# Mutating a minibinder against a Spo0A C-terminal domain protein

The target was a sporulation initiation factor Spo0A C-terminal domain-containing protein from Lachnospiraceae.

Target sequence: MKEIYKLMRSAGISQSYRGYQYFAAAVKMISEDETKLSNIRKEVYLPIAIRYKENIQNVERDIRTIRDVIVRDNKPFLKELAPGEPYDIKAPYPREIIEAFAEYVLQNRPIKKARE

Starting binder sequence: MTLDQQENATDQGFEELQDALRNRIKELVPSEGEAAKKVAELDAIFDPMYEKTFGVFAELEALEKQ

This is the structural model for those sequences.
Amino acid sequence: MKEIYKLMRSAGISQSYRGYQYFAAAVKMISEDETKLSNIRKEVYLPIAIRYKENIQNVERDIRTIRDVIVRDNKPFLKELAPGEPYDIKAPYPREIIEAFAEYVLQNRPIKKARE
Amino acid sequence: MTLDQQENATDQGFEELQDALRNRIKELVPSEGEAAKKVAELDAIFDPMYEKTFGVFAELEALEKQ
Repeated sequence: MKEIYKLMRSAGISQSYRGYQYFAAAVKMISEDETKLSNIRKEVYLPIAIRYKENIQNVERDIRTIRDVIVRDNKPFLKELAPGEPYDIKAPYPREIIEAFAEYVLQNRPIKKARE
Repeated sequence: MTLDQQENATDQGFEELQDALRNRIKELVPSEGEAAKKVAELDAIFDPMYEKTFGVFAELEALEKQ
């Protein structure tokens, strides 16, 4: 979770956004099990809605707002997050940005040195 | 195609359609305030469609398990 919050801060996403906790939870869930992308509404958004006692449409809308802020305000971050993707031409869907966050966090995890 | 795969494809199709319409609204309506109002109106149409559609999927899943 610490690395997810750090990446969100780099993207310009603060605790002031209602979707802050939902987006962080979504990234964590996908980082732990990428097969949940096969039905993200059922496997990710619904559990989040239940956990926070929210309507699932509100969860989706608040996550979409997070996507919109990143696309509007931090295009350089988006290029770093997903290099080679044409997201400067077509904004990523929320599921695509969640996937990109999860992959970035997994790639940047500290690697323990082999014991000698 | 499994019922779960059909549900996911339906969700993605709704999202793609809704997002395309939102983007078109933002292109045609130069005032951010006015565009936001029209996006909210669009979302209010889509919200009950999501609820009813995925309610049907839940019912079909229950029938499949019988």

All structures and effects described here came from computational prediction, and none was measured.

## Trial 1: D11N, E16R, K37A

In the starting binder, the first incumbent, D11 lay against target R41 and near the like charge of target E60. Binder E16 touched target Y93 and formed a salt bridge with R95, while binder K37 had no consistent contact.

The variant scored far below the incumbent and could not be placed reliably. Removing two acids and adding an arginine probably suited this arginine-rich surface poorly, though no single mutation could be blamed.

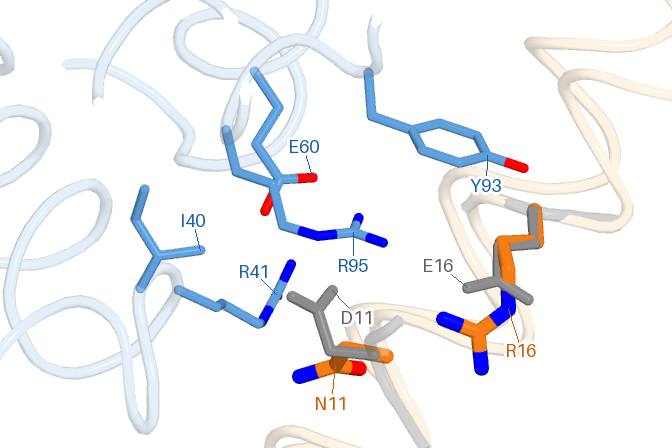
E16R and D11N overlaid on the earlier pose near target R41, E60, Y93 and R95, with old side chains gray, new ones orange and target residues blue. Throughout, dashed lines are the polar contacts of just the one model drawn; only those that persist from model to model count as bonds in the text.

## Trial 2: D4S

Binder D4, early in helix 1, made a hydrogen bond to target N39 and a salt bridge with K42.

The serine variant scored level with the incumbent and was not kept. S4 hydrogen-bonded to N39, including through backbone, but gave up K42. Elsewhere, binder E7 gained a salt bridge with target R41, while binder D43 and D47 lost theirs with target R61. Gains and losses may have cancelled.

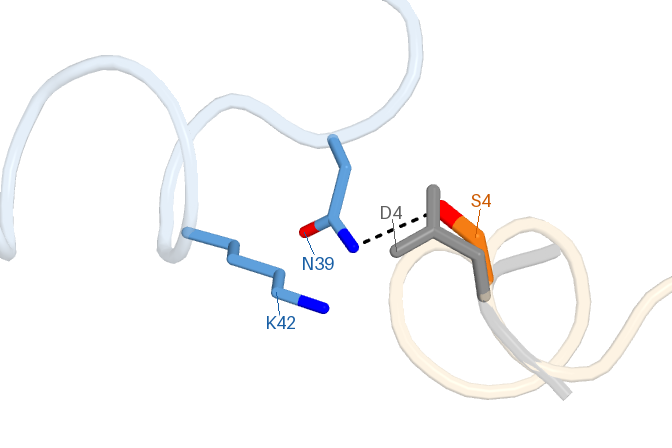
D4S beside target N39 and K42.

## Trial 3: E15Y, E16S, R22L

Binder E15 and E16 both touched target Y93 and paired with R95. Binder R22 rested against target R64, close to the positive charges of both R64 and R67.

This combination scored below the incumbent, with no dependable pose. Any relief of repulsion at position 22 may have been outweighed by removing two partners of R95.

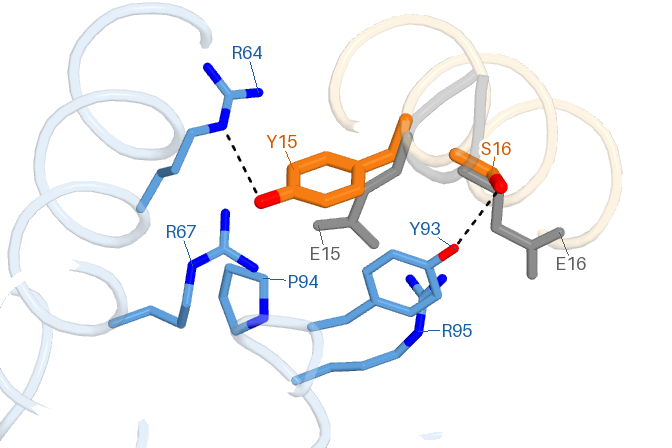
E15Y and E16S with target R64, R67, Y93 and R95.

## Trial 4: N8D, Q12M, Y50K

Binder N8 touched target S38 and N39 and hydrogen-bonded to the S38 backbone. Binder Q12 lay against target R95, and Y50, on helix 2, against target Q57.

The variant scored far above the incumbent and replaced it, carrying all three mutations forward. D8 stayed against S38 and N39 and added a salt bridge with R95, M12 kept the R95 contact, and K50 paired with target E60. Binder D11 also gained a bridge to R95, while E16 lost its own and D43 and D47 lost theirs to target R61. Better charge matching around R95 and E60 was a plausible cause, but the credit belonged to the set.

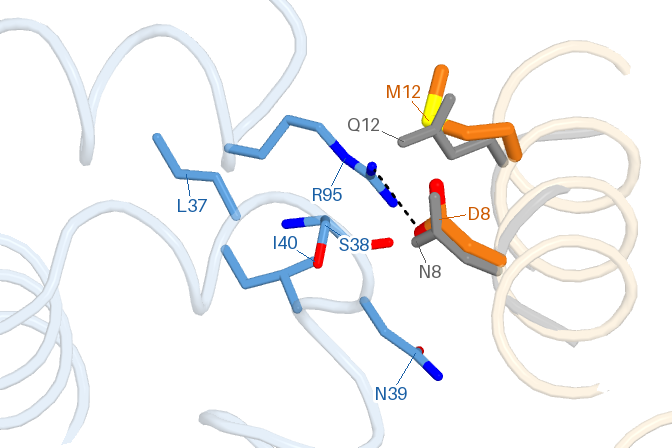
N8D and Q12M near target S38, N39 and R95.

## Trial 5: D4Y, E7Y, E15L

In the new incumbent, D4 paired with target K42 but sat near the like charge of E43. Binder E7 hydrogen-bonded to target N39 and bridged to R41, and E15 engaged target Y93 and R95.

Together these mutations scored far below the incumbent, and the binder adopted another pose. Y4 now met target R41, E60 and R64, Y7 met R64, and L15 lay among R67, D68, V71, R72 and A91. The three acids had probably helped hold helix 1 in register.

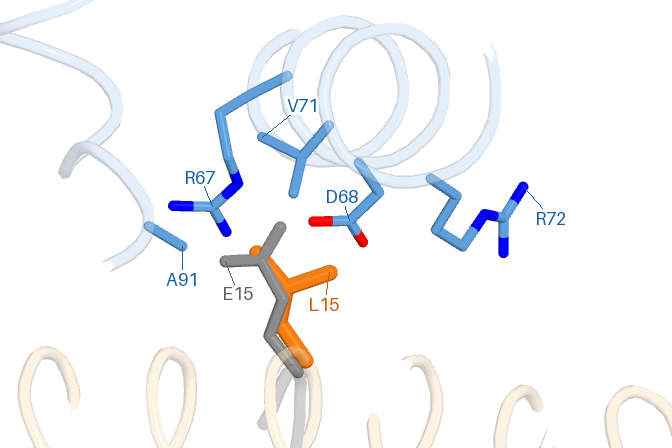
E15L near target R67, D68, V71, R72 and A91, with the old binder overlaid on the new pose.

## Trial 6: D11E, F54M, E61R

Binder D11 touched target R41 and bridged to R95. On helix 2, F54 also lay against R41, and E61 paired with target K42.

The result scored far below the incumbent and had no trustworthy placement. Two neighbors of R41 had changed shape, and an arginine had replaced the partner of a lysine; any of these could have contributed.

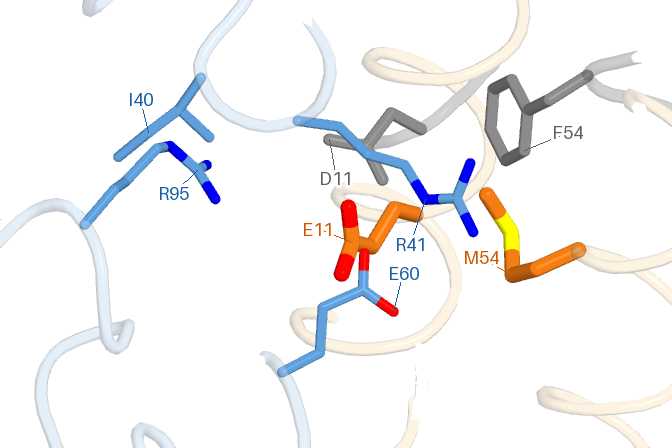
D11E and F54M with target R41, E60 and R95.

## Trial 7: E7G, E15Q, F54Y

Binder E7 contacted target N39 and R41, E15 contacted Y93 and R95, and F54 rested on R41.

Again the variant scored far below the incumbent, its position uncertain. Neither glycine nor glutamine can form a salt bridge, and glycine also tends to destabilize helices, so helix 1 may have lost both attraction and rigidity.

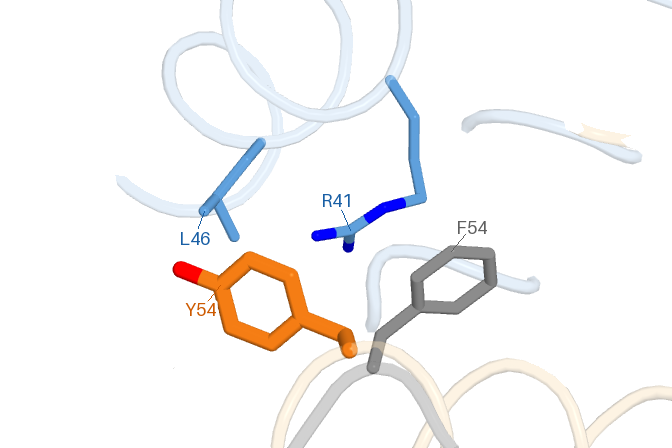
F54Y overlaid on the earlier pose beside target R41 and L46.

## Trial 8: E15M, D19W, F54D

Binder E15 and D19 both touched target Y93, pairing with R95 and R67 respectively. Binder F54 supplied an aromatic ring against target R41.

These substitutions scored far below the incumbent, and no reliable complex emerged. The likely costs were two lost charge pairs, a bulky tryptophan beside Y93 and the missing ring at R41.

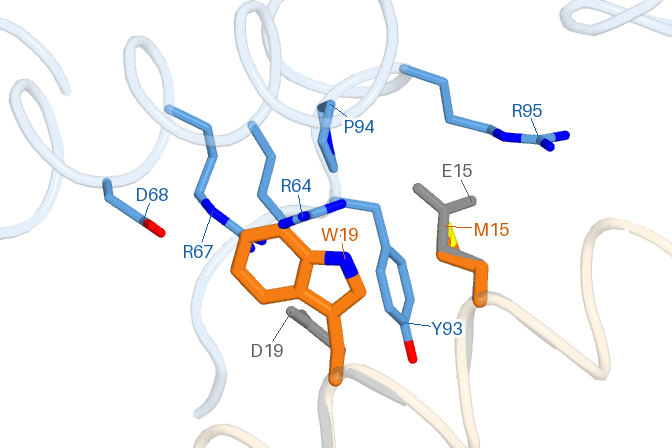
D19W and E15M overlaid on the earlier pose near target R67, Y93 and R95.

## Trial 9: D8L

Binder D8 sat against target S38 and N39 and formed a salt bridge with R95.

On its own, leucine scored far below the incumbent. L8 retained only the S38 contact, and binder D11 lost its bridge to R95 as well. This suggested that position 8 needed a small polar side chain, preferably acidic, and that it helped support the wider network around R95.

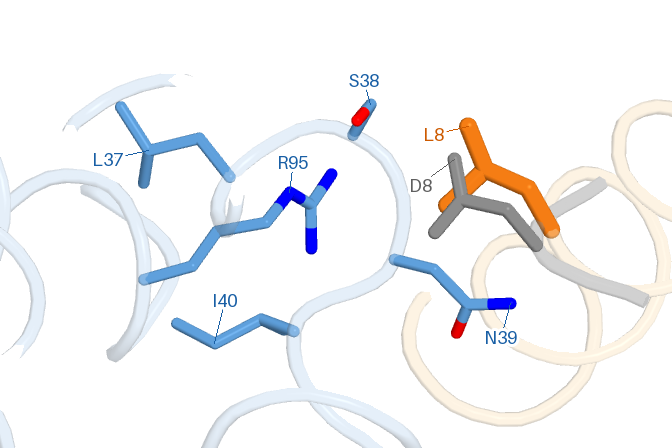
D8L beside target S38, N39 and R95.

## Trial 10: E15D, K50R, E51I

Binder E15 engaged target Y93 and R95, K50 paired with target E60, and E51 only grazed target Q57.

The trio scored below the incumbent. R50 preserved the E60 bridge and I51 settled against Q57, but D15 hardly reached Y93 or R95. Aspartate is one methylene shorter than glutamate, so lost reach was the likeliest explanation, although it was not tested alone.

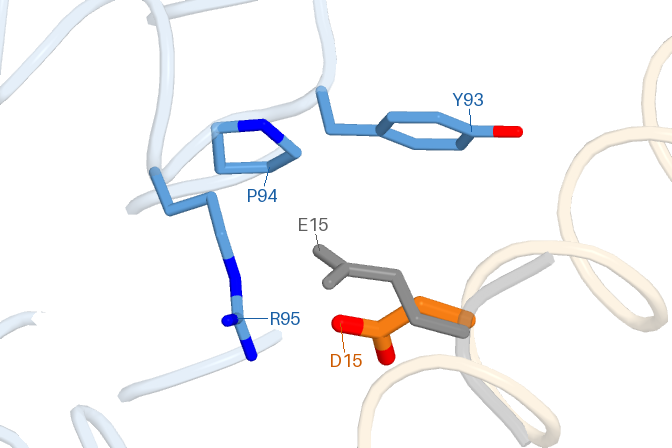
D15 in place of E15 beside target Y93, P94 and R95.

## Trial 11: D4M, E15R, E16M

Binder D4 paired with target K42, E15 with R95, and both E15 and E16 touched target Y93.

With these changes the design scored far below the incumbent and could not be positioned with confidence. Three acids were gone, and an arginine at position 15 would be expected to repel R95.

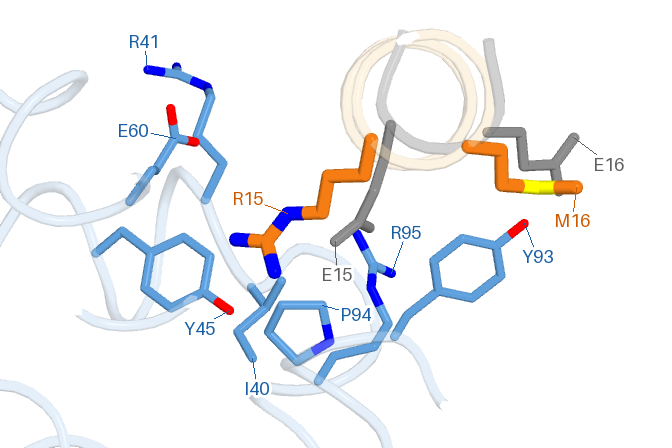
E15R and E16M overlaid on the earlier pose, with target R41, E60, Y93 and R95.

## Trial 12: D4S

This mutation returned in the newer background, where binder D4 bridged to target K42 and lay near E43.

It scored about the same as the incumbent, which stayed. S4 again hydrogen-bonded to target N39. The repeat suggested that these bonds could stand in for the salt bridge at this position.

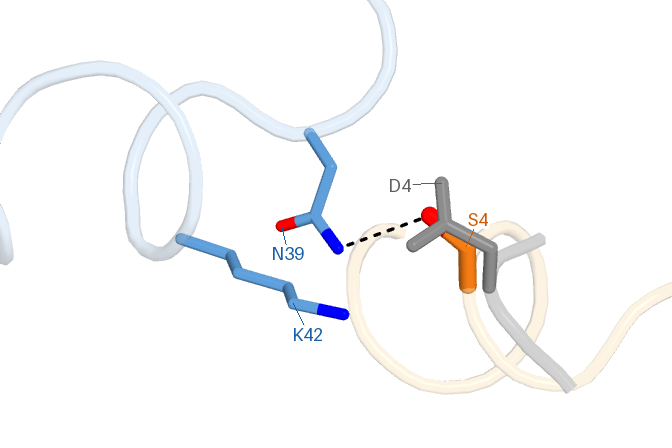
D4S with target N39 and K42.

## Trial 13: N23F

Binder N23, farther along helix 1, had no persistent contact with the target.

Phenylalanine scored above the incumbent and was carried forward. F23 lay against target R67 and A91. A flat ring can cover both an arginine side chain and an alanine methyl group, so it probably extended the interface without sacrificing an existing salt bridge.

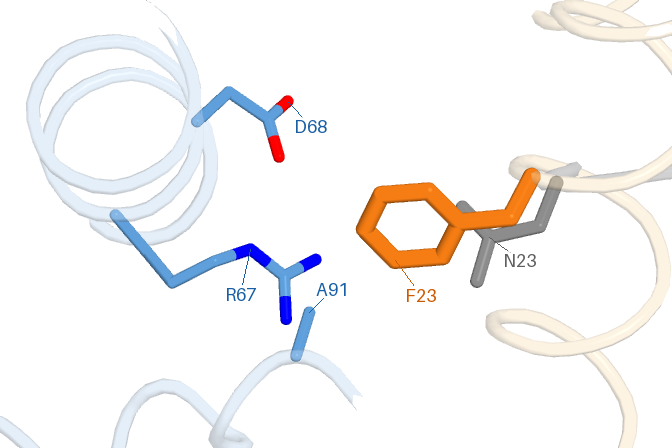
N23F near target R67, D68 and A91.

## Trial 14: D19N, F23I, D47Y

Binder D19 paired with target R67 and touched Y93, F23 covered R67 and A91, and D47 rested against target Q57.

The variant scored far below the incumbent, without a credible pose. Target R67 stood to lose both a charge partner and an aromatic neighbor, which may explain the drop, though the larger residue at 47 could also have interfered.

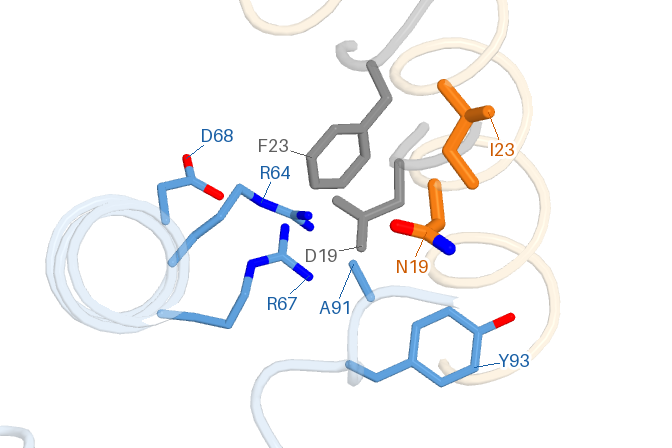
D19N and F23I with target R64, R67, A91 and Y93.

## Trial 15: D11E, E15Q, D19E

Binder D11 and E15 both bridged to target R95, and D19 to R67. Their side chains also touched the target's R41 (from D11) and Y93 (from the other two).

Though chemically conservative, the set scored far below the incumbent and left the placement unresolved. Lengthening two acids and neutralizing a third may have spoiled a closely spaced row of charge pairs.

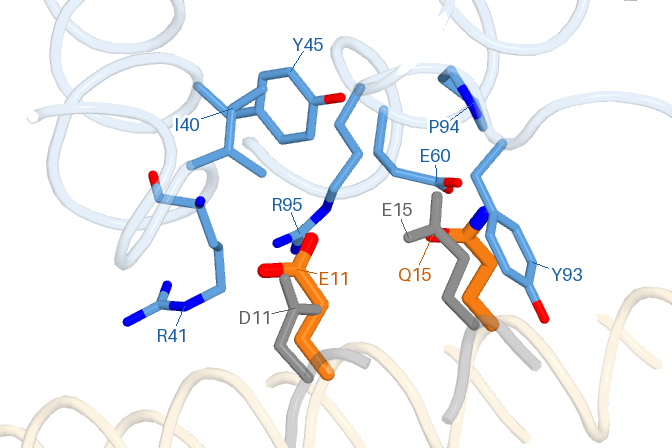
D11E and E15Q near target R41, E60, Y93 and R95.

## Trial 16: E51D

Binder E51, on helix 2, made only marginal contact with target Q57.

Aspartate scored on a par with the incumbent and was not adopted. D51 gained a hydrogen bond to Q57, but such a bond at the rim may offer little over bonding to water.

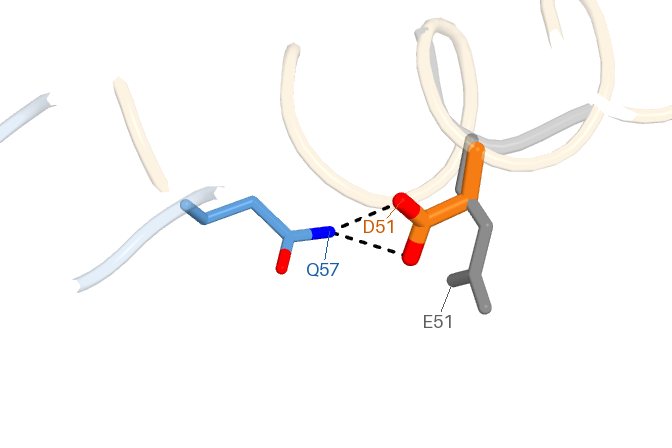
E51D beside target Q57.

## Trial 17: F54Y

Binder F54 lay against target R41.

Tyrosine alone scored below the incumbent. Y54 kept the R41 contact, but binder K50 lost its salt bridge with target E60. The added hydroxyl may have disturbed the local arrangement, although the contacts did not show how.

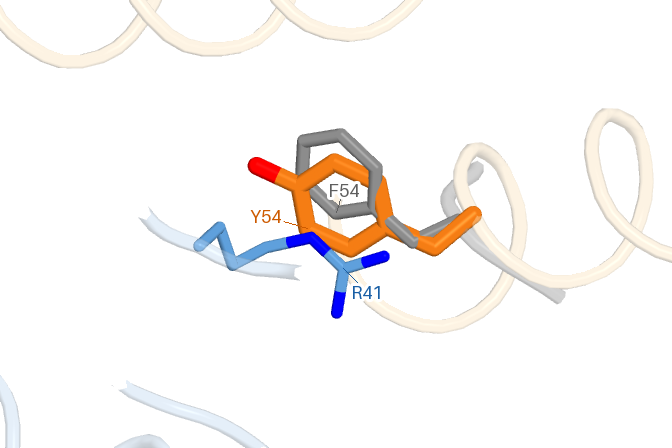
F54Y against target R41.

## Trial 18: D11E

Binder D11 touched target R41, sat near E60 and bridged to R95.

The longer acid scored below the incumbent. E11 remained by R41 and E60 but lost R95, and binder E7 lost its bridge to R41. New hydrogen bonds from binder D4 to target N39 and D8 to the target I40 backbone, plus a bridge from D47 to target R61, apparently did not compensate. Side-chain length seemed to matter here even with charge preserved.

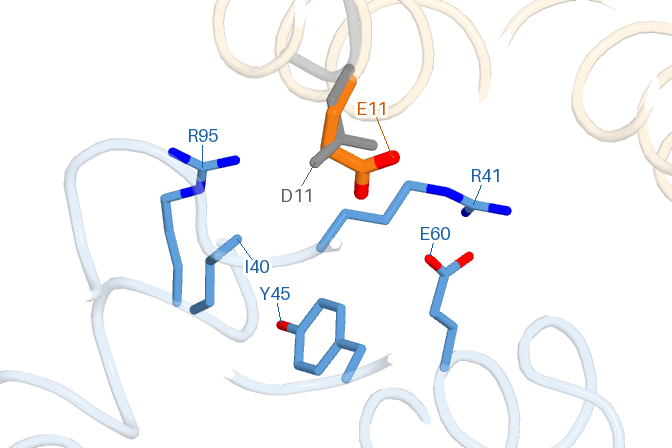
D11E among target R41, E60 and R95.

## Final design

The best design was the incumbent from trial 13, carrying N8D, Q12M, N23F and Y50K. It scored far above the start, with a confidently predicted interface.

Final binder sequence: MTLDQQEDATDMGFEELQDALRFRIKELVPSEGEAAKKVAELDAIFDPMKEKTFGVFAELEALEKQ

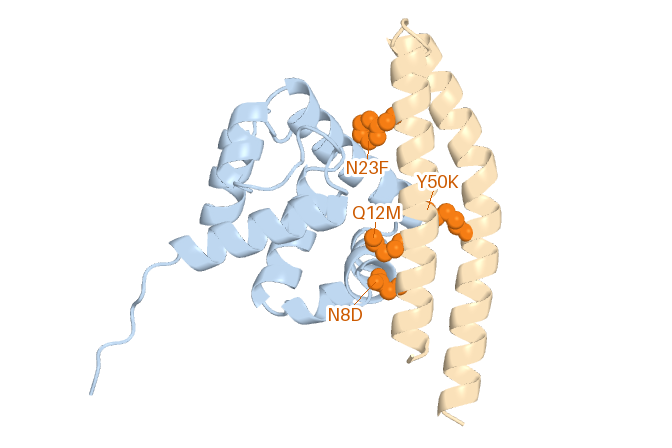
The whole final complex, with the target pale blue, the binder pale orange and side chains that differ from the start as orange spheres.

## What this target wants

The predictions favored a row of acids on helix 1 facing the target's basic residues: binder D8, D11 and E15 around R95, E7 at R41, and D19 at R67. Single mutations supported short aspartates at 8 and 11. Every variant that replaced E15 scored lower, though each also carried other mutations, as did those replacing E7 or D19.

Phenylalanine was favored at binder position 23, against target R67 and A91, and at 54, against R41. Binder M12 lay against target R95 and K50 paired with target E60, but their individual worth was not established. The final model also paired binder K26, D43 and E61 with target D68, R64 and K42, respectively. Position 4 tolerated serine and position 51 aspartate.

The predictions argued against leucine at 8, glutamate at 11, tyrosine at 54, and stripping several acids from helix 1 at once. They favored keeping the charge and reach of that row while adding nonpolar contact at its edge.